The target was a cupin domain-containing protein from Bacillota.

Target sequence: MEIVKKEHFFDGAGHVIFKHLLTNEQLNEKCRVYAEVTLEPGCEIGYHVHHGDAETFYILSGEGEFNDNGTVRIIKKGDVTYTPSNVGHSLINKGSANLVLMALIIYD

Starting nanobody, numbered sequentially along its chain: QLQLVESGGGLVQAGGSLRLSCTASGSGYTMGWFRQGPGKEREFVAVINVNGGNPYYVDSVKGRFTISRDNAKNTLYLQMNSLKSEDTAVYYCAAYEEGEYGFPYWGKGTRVTVSS

Computed backbone of the complex, before any changes:
């Protein structure tokens, strides 16, 4: 299990903490990413578009402001998002508690 | 560190065809093409998986462009048919390996000019 901190991820505010749950060998070209992701207060996954893959967030705790292809909504514990290829999204923690989620990126 | 070298760019008349190549210094990468037209931001064109399957294209090039690869030569191709003046751009080869977000590896680009 590898923990990685990325500053200004996709030009977003603050940083994003990734806990990669599988090695590249274990991913075995079946999916691109399987990680637990933490956004501390004020931190953001900046807006980005998926190209030939799709991303799901499953929210484990906290809440965030999710931009779904230009439409903004609040997501919280238990919520699931799905962003297909050729669609963009972002997520920002405007709250005071950590936002923790599972991220899965599946190839098309 | 992975090196990507594009070739095959040039001047072509509208309606014509051109094939771009990108040679990679290593294997095991998902590879794709981006382009940047005059005064525009870089945009996605196409991507193909490690094994040469599951190609994915931006809508504006579907049916006209074909991405492929020859893993024995570590070479990515973009066959561009029915070219339009709006296809004029610097074309960049890009790559990533599993576990990486976005495309961290880039070539220096090859210029394509489509004359009307």
């Amino acid at each position: 299990m590898e923990i990685v901190k990325k500053e200004h991820f996709f030009d977003g505010a603050g940083h994003v903490i990734f806990k990669h749950l599988l090695t590249n060998e274990q991913l075995n070209e079946k999916c691109r990413v399987y990680a637990e992701v933490t956004l501390e207060p004020g931190c953001e996954i900046g807006y980005h578009v998926h190209h030939g893959d799709a991303e799901t967030f499953y929210i484990l705790s906290g809440e965030g402001e999710f931009n779904d292809n230009g439409t903004v909504r609040i997501i919280k514990k238990g919520d699931v998002t799905y962003t297909p290829s050729n669609v963009g999204h972002s997520l920002i923690n405007k709250g005071s508690a950590n936002l923790v989620l599972m991220a899965l990126i599946i190839y098309d | 560190q992975l090196q990507l070298v594009e070739s095959g760019g040039g001047l072509v008349q509208a309606g014509g065809s051109l094939r771009l190549s990108c040679t990679a210094s290593g294997s095991g990468y998902t590879m794709g093409w981006f382009r940047q037209g005059p005064g525009k931001e870089r945009e996605f064109v196409a991507v193909i998986n490690v094994n040469g399957g599951n190609p994915y294209y931006v809508d504006s090039v579907k049916g006209r462009f074909t991405i492929s690869r020859d893993n024995a030569k570590n070479t990515l191709y973009l066959q561009m048919n029915s070219l339009k003046s709006e296809d004029t751009a610097v074309y960049y080869c890009a790559a990533y390996e599993e576990g990486e977000y976005g495309f961290p590896y880039w070539g220096k680009g090859t210029r394509v000019t489509v004359s009307s």

All structures and binding effects described here were predicted by computation, and none was measured.

## Variant 1: p.Glu98Met

In the starting design, which served as the first template, binder Glu98 lay against target Leu27 and Glu29. It hydrogen-bonded to the Glu29 backbone and, through its own backbone, to target Asn24. Mutation to methionine was predicted to be harmless, without clear gain, and was not kept. Met98 lost the Glu29 hydrogen bond but added packing with target Asn24, Arg32 and Tyr107, perhaps an even trade.

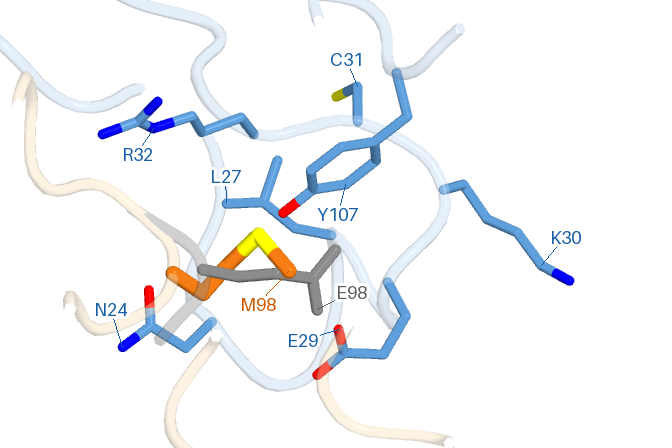
Binder p.Glu98Met, with the old side chain gray, the new one orange, and target residues including Leu27, Glu29 and Tyr107 blue. These views use one predicted model apiece and draw its polar contacts as dashes; the text goes by what most predictions agree on, which may be fewer bonds.

## Variant 2: p.Tyr101Phe

Binder Tyr101 sat among target Phe9, Phe10, Phe18, Val33 and Ile105 and hydrogen-bonded to Glu55. With phenylalanine in its place, predicted affinity decreased. The variant could not be placed reliably on the target. Since only the hydroxyl had been removed, its bond to Glu55 probably mattered.

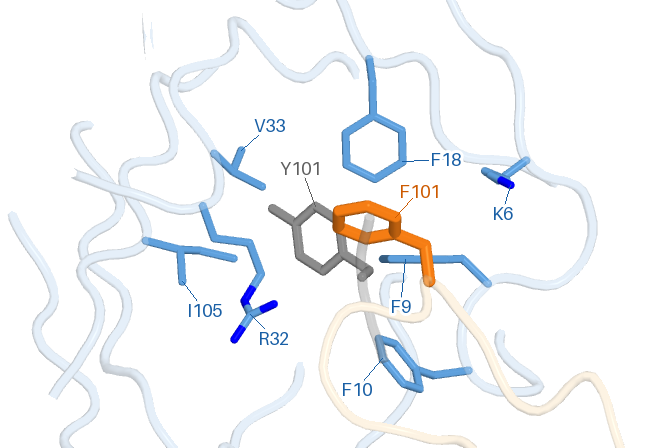
Binder p.Tyr101Phe with target Phe9, Phe10 and Phe18.

## Variant 3: p.Glu98Leu

Leucine replaced binder Glu98, which contacted target Asn24, Leu27 and Glu29. The mutation was expected to enhance affinity greatly, and this variant became the template. Leu98 kept the backbone bond to Asn24 and packed against all three residues, plus target Arg32 and Tyr107, although binder Asn51 lost its hydrogen bond to Glu29. Methionine had reached the same residues, so contacts alone did not explain the gain. The branched, less flexible leucine may have fitted more snugly.

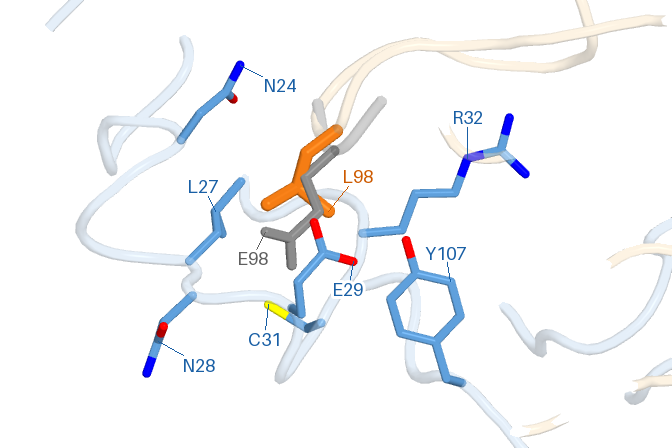
Binder p.Glu98Leu with target Asn24, Leu27, Glu29, Arg32 and Tyr107.

## Variant 4: p.Tyr101Asn

Binder Tyr101, lodged between the target's phenylalanines and Glu55, was changed to asparagine. This was predicted to be very damaging, and no dependable binding geometry emerged. A short amide probably could neither fill the hydrophobic pocket nor reach Glu55.

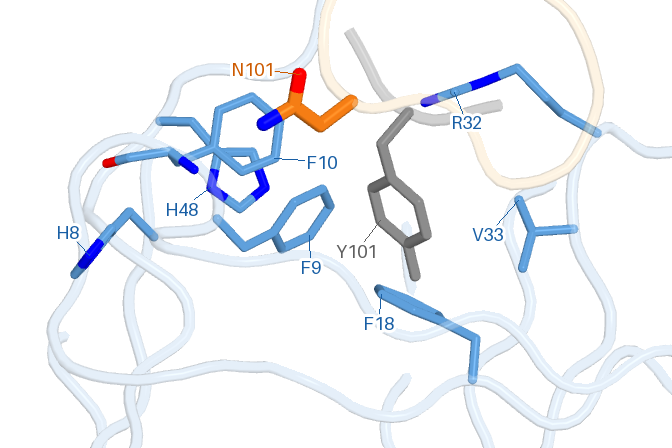
Binder p.Tyr101Asn near target Phe9, Phe10, Phe18 and Val33.

## Variant 5: p.Tyr96Gln

Binder Tyr96 rested against target Arg32. Glutamine here was computed to be strongly unfavorable. The structure of the complex was uncertain, but an aromatic ring offers arginine a broad, flat surface that glutamine may have failed to replace.

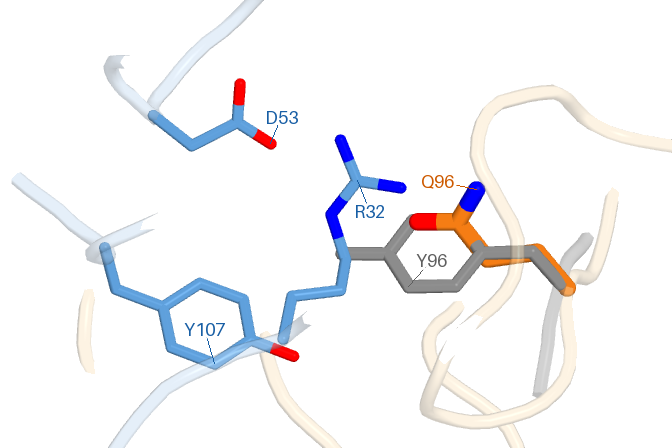
Binder p.Tyr96Gln with target Arg32, Asp53 and Tyr107.

## Variant 6: p.Tyr101Gln

Glutamine was substituted for binder Tyr101, which touched the target's hydrophobic pocket and Glu55. Predicted affinity decreased sharply, and the new contacts could not be assigned with confidence. Although longer than asparagine, glutamine presumably still offered too little nonpolar surface.

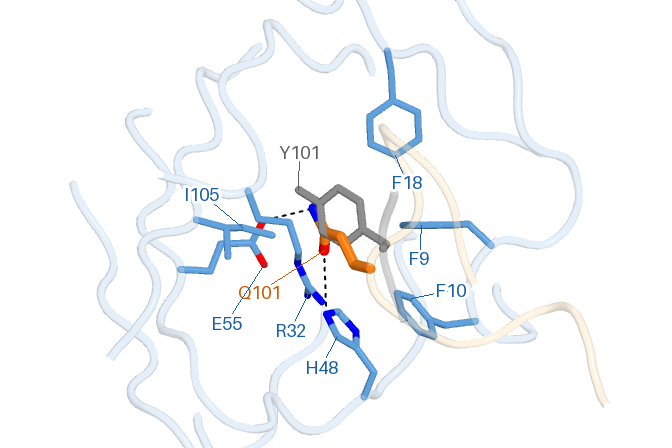
Binder p.Tyr101Gln among target Phe9, Phe18, Glu55 and Ile105.

## Variant 7: p.Tyr56Gln

In the template, binder Tyr56 touched target His51 and Gly52 and hydrogen-bonded to Ser85 and Asn86. Glutamine was predicted to be tolerated, with little change, so the template kept tyrosine. Gln56 contacted target Gly52 and Asp108, while binder Asn54 gained a hydrogen bond to the Asp108 backbone. These contacts may have offset the lost ones.

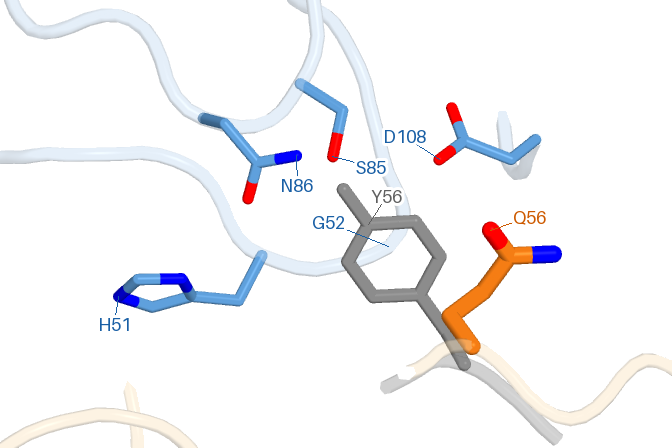
Binder p.Tyr56Gln beside target His51, Gly52 and Asp108.

## Variant 8: p.Gly102Leu

Binder Gly102 hydrogen-bonded through its backbone to target Arg32. Introducing leucine was predicted to be very harmful and left the binding mode unresolved. The loop may have needed either the small size of glycine or a backbone conformation that other residues adopt poorly.

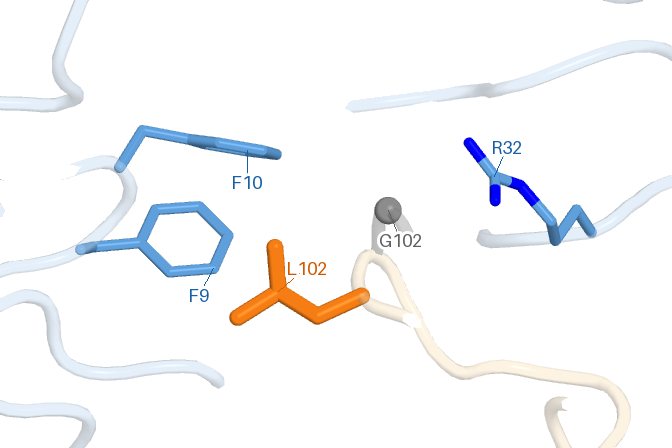
Binder p.Gly102Leu with target Phe9, Phe10 and Arg32.

## Variant 9: p.Tyr96Lys

Lysine took the place of binder Tyr96, next to target Arg32. It was expected to reduce affinity severely, and no trustworthy arrangement was found. Charge repulsion could have contributed, but neutral glutamine had also fared badly, suggesting loss of the ring as the shared cause.

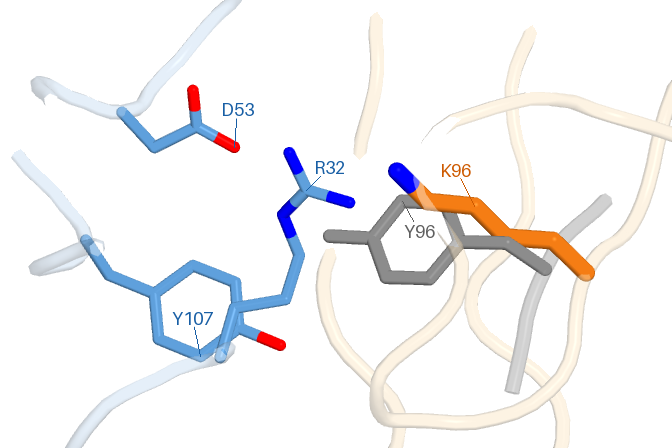
Binder p.Tyr96Lys near target Arg32, Asp53 and Tyr107.

## Variant 10: p.Leu98His

Binder Leu98, surrounded by target Asn24, Leu27, Glu29, Arg32 and Tyr107, was mutated to histidine. The change was computed to be highly unfavorable. The binder's placement was unclear, though a rigid, polar ring plausibly suited this space less well than an aliphatic chain.

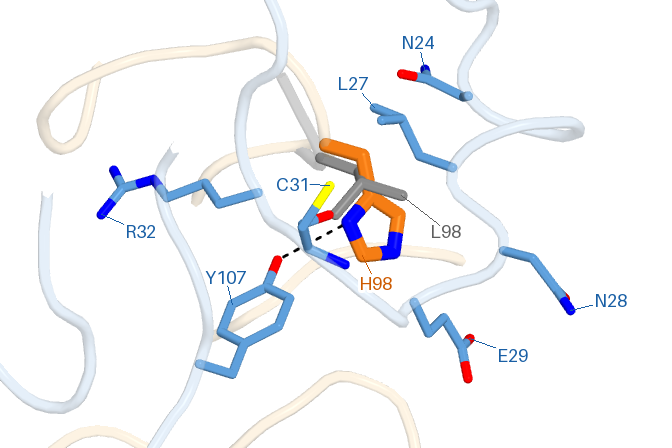
Binder p.Leu98His with target Leu27, Glu29 and Arg32.

## Variant 11: p.Leu98Tyr

Tyrosine replaced binder Leu98 in the same site by target Leu27 and Tyr107. A large decrease in predicted affinity followed, with no reliable model of the complex. Together with histidine, this suggested that the site accommodated rings poorly.

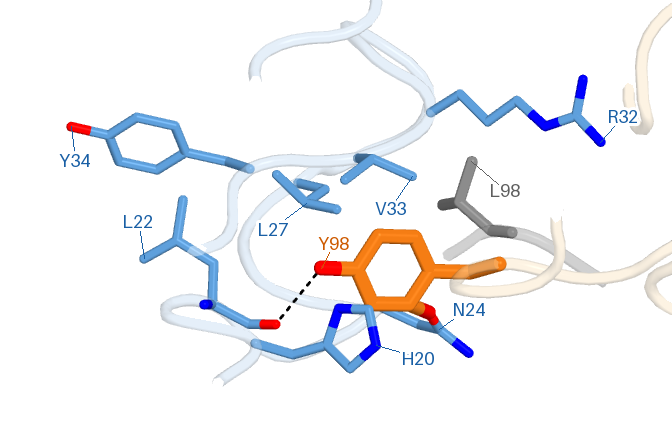
Binder p.Leu98Tyr near target Asn24, Leu27 and Arg32.

## Variant 12: p.Tyr56Leu

Binder Tyr56, which met target His51, Gly52, Ser85 and Asn86, became leucine. The mutation was predicted to be severely damaging, and its contacts remained undetermined. Unlike tyrosine or glutamine, leucine has no side-chain group for hydrogen bonding, a likely drawback against this polar patch.

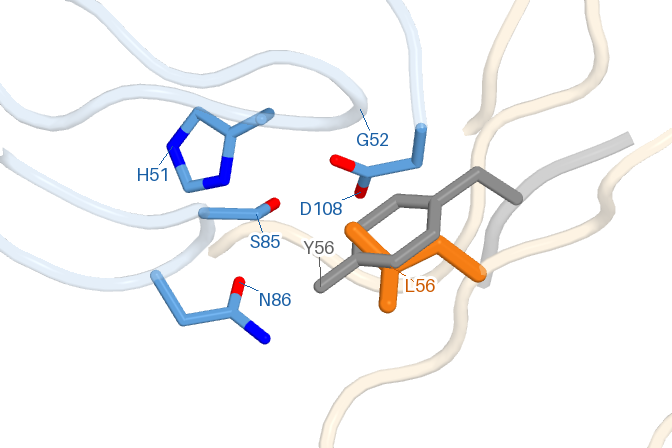
Binder p.Tyr56Leu beside target His51, Ser85 and Asn86.

## Variant 13: p.Leu98Thr

Threonine was substituted for binder Leu98, whose target neighbors were Asn24, Leu27, Glu29, Arg32 and Tyr107. This was predicted to be harmful. Thr98 retained the backbone bond to Asn24 and hydrogen-bonded to Glu29 and Tyr107, but packed only against Leu27 and Arg32. The added polar bonds apparently did not repay the lost nonpolar contact.

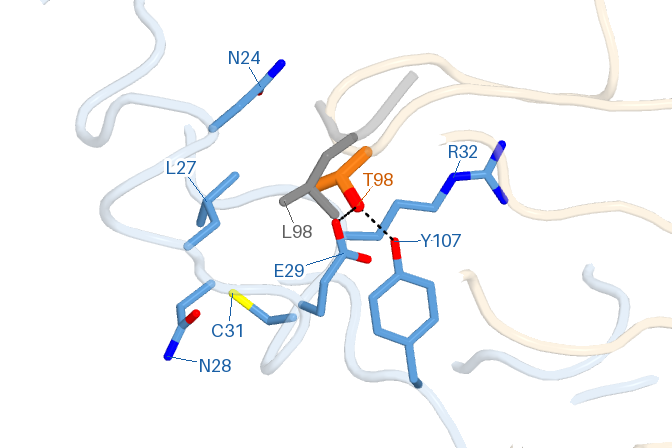
Binder p.Leu98Thr with target Leu27, Glu29 and Tyr107.

## Variant 14: p.Gly99Arg

Binder Gly99 shared a backbone-to-backbone hydrogen bond with target Arg32. Arginine at this position was predicted to be advantageous and joined Leu98 in the template. Arg99 preserved that bond, formed a salt bridge with target Glu2, hydrogen-bonded to Asn24 and lay against His20 and Leu27. Binder Tyr56 gained packing with target Ser85, while binder Leu98 lost its backbone bond to Asn24. The benefit probably came from a long, charged side chain reaching surface that glycine could not.

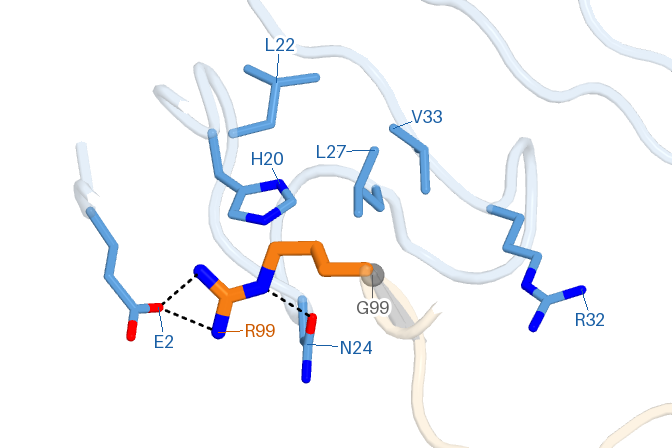
Binder p.Gly99Arg with target Glu2, His20, Asn24 and Leu27.

## Variant 15: p.Tyr101Ile

Binder Tyr101, still in the hydrophobic pocket and bonded to target Glu55, was changed to isoleucine. The mutation was expected to reduce affinity. Ile101 maintained contact with target Phe9, Phe10, Phe18, Val33 and Ile105 but lost Glu55. As with phenylalanine, hydrophobicity alone seemed insufficient.

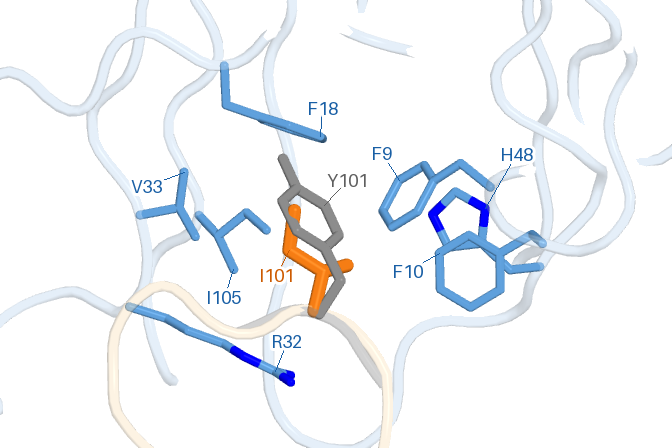
Binder p.Tyr101Ile among target Phe9, Phe10, Phe18, Val33 and Ile105.

## Variant 16: p.Asn49Thr

Binder Asn49 made no consistent contact with the target. On mutation to threonine, predicted affinity increased, and the variant became the template. Thr49 packed against target Tyr107. The backbones of binder Val50 and Asn51, and the Asn51 side chain, also gained hydrogen bonds to target Glu29. Threonine may therefore have helped both directly and by positioning the adjoining loop.

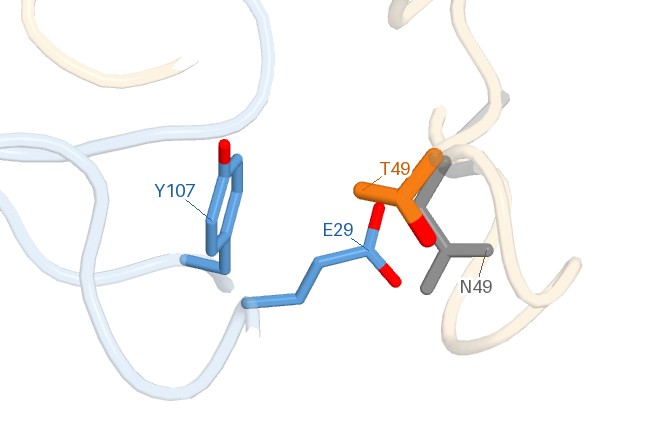
Binder p.Asn49Thr with target Glu29 and Tyr107.

## Variant 17: p.Tyr101Arg

Arginine replaced binder Tyr101 between the target's phenylalanines and Glu55. It was computed to be strongly unfavorable. Arg101 formed a salt bridge with Glu55, and binder Glu100 gained another with target Lys6. However, contact with target Phe10 disappeared, as did the hydrogen bonds from binder Tyr96 to target Tyr107 and from binder Gly102 to target Arg32. These losses and the cost of burying a charge likely outweighed the salt bridges.

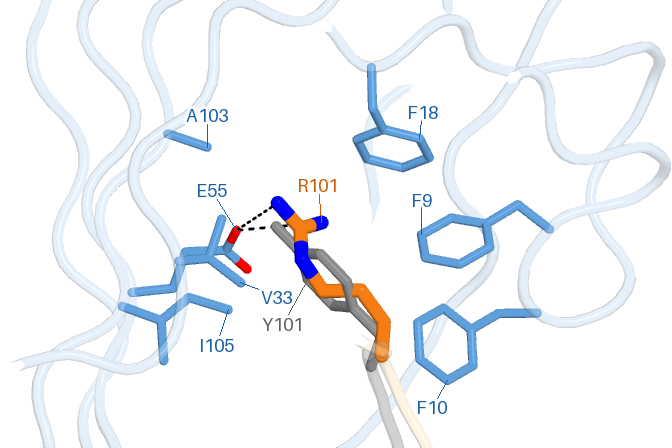
Binder p.Tyr101Arg near target Phe9, Phe10, Phe18 and Glu55.

## Variant 18: p.Tyr56Ser

Binder Tyr56 now lay against target His51, Gly52, Asn86 and Asp108 and hydrogen-bonded to Ser85 and Asn86. Serine was predicted to be harmless but offered no clear advantage, and the template was unchanged. Ser56 hydrogen-bonded to Asp108, and binder Leu98 regained contact with target Arg32. As with glutamine, an alternative polar contact may have compensated for the missing ring.

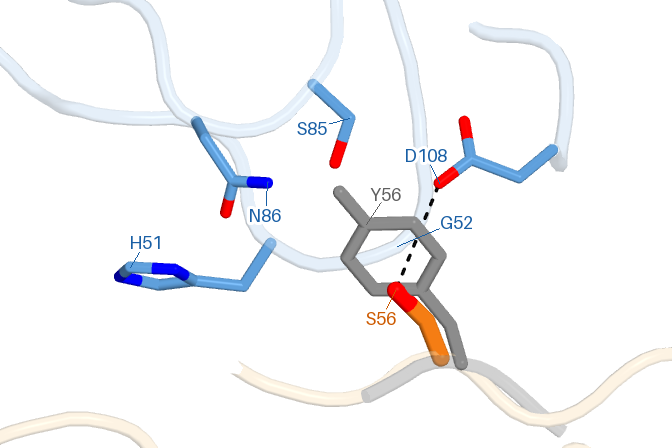
Binder p.Tyr56Ser beside target Ser85, Asn86 and Asp108.

## The final design

The best design carried p.Asn49Thr, p.Glu98Leu and p.Gly99Arg, and its predicted affinity was far higher than that of the start. Its interface was modelled with confidence.

Final sequence: QLQLVESGGGLVQAGGSLRLSCTASGSGYTMGWFRQGPGKEREFVAVITVNGGNPYYVDSVKGRFTISRDNAKNTLYLQMNSLKSEDTAVYYCAAYELREYGFPYWGKGTRVTVSS

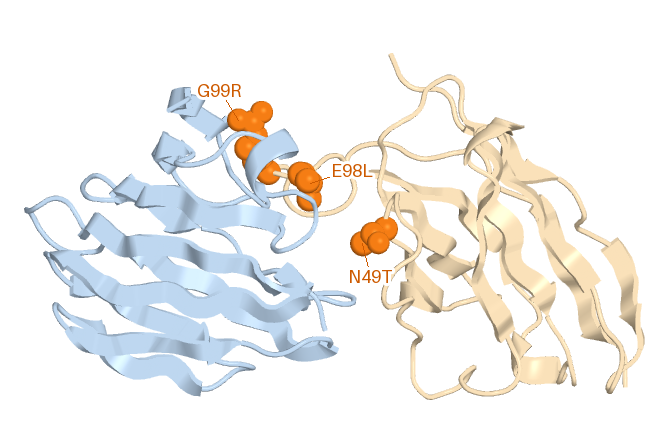
The whole final complex, with the target pale blue, the binder pale orange, and side chains that differ from the start as orange spheres.

## What the predictions favored

The predictions favored an interface centered on binder residues 96 to 102. Position 101 preferred tyrosine to every alternative tried, probably because it combined a ring for the target's phenylalanine-rich pocket with a hydroxyl for Glu55. Target Arg32 was held by the ring of binder Tyr96 and the backbones of Arg99, Glu100 and Gly102. Leucine was favored at binder position 98, against target Leu27 and Tyr107, and arginine at 99, within reach of target Glu2.

Outside that loop, binder position 49 favored threonine over asparagine beside target Tyr107. Position 56 accepted tyrosine, glutamine or serine, all capable of hydrogen bonding.

The predictions argued against histidine, tyrosine, threonine or glutamate in place of binder Leu98, against glutamine or lysine at 96, and against leucine at 56 or 102. They also discouraged trading close nonpolar packing for extra hydrogen bonds or salt bridges at 98 and 101.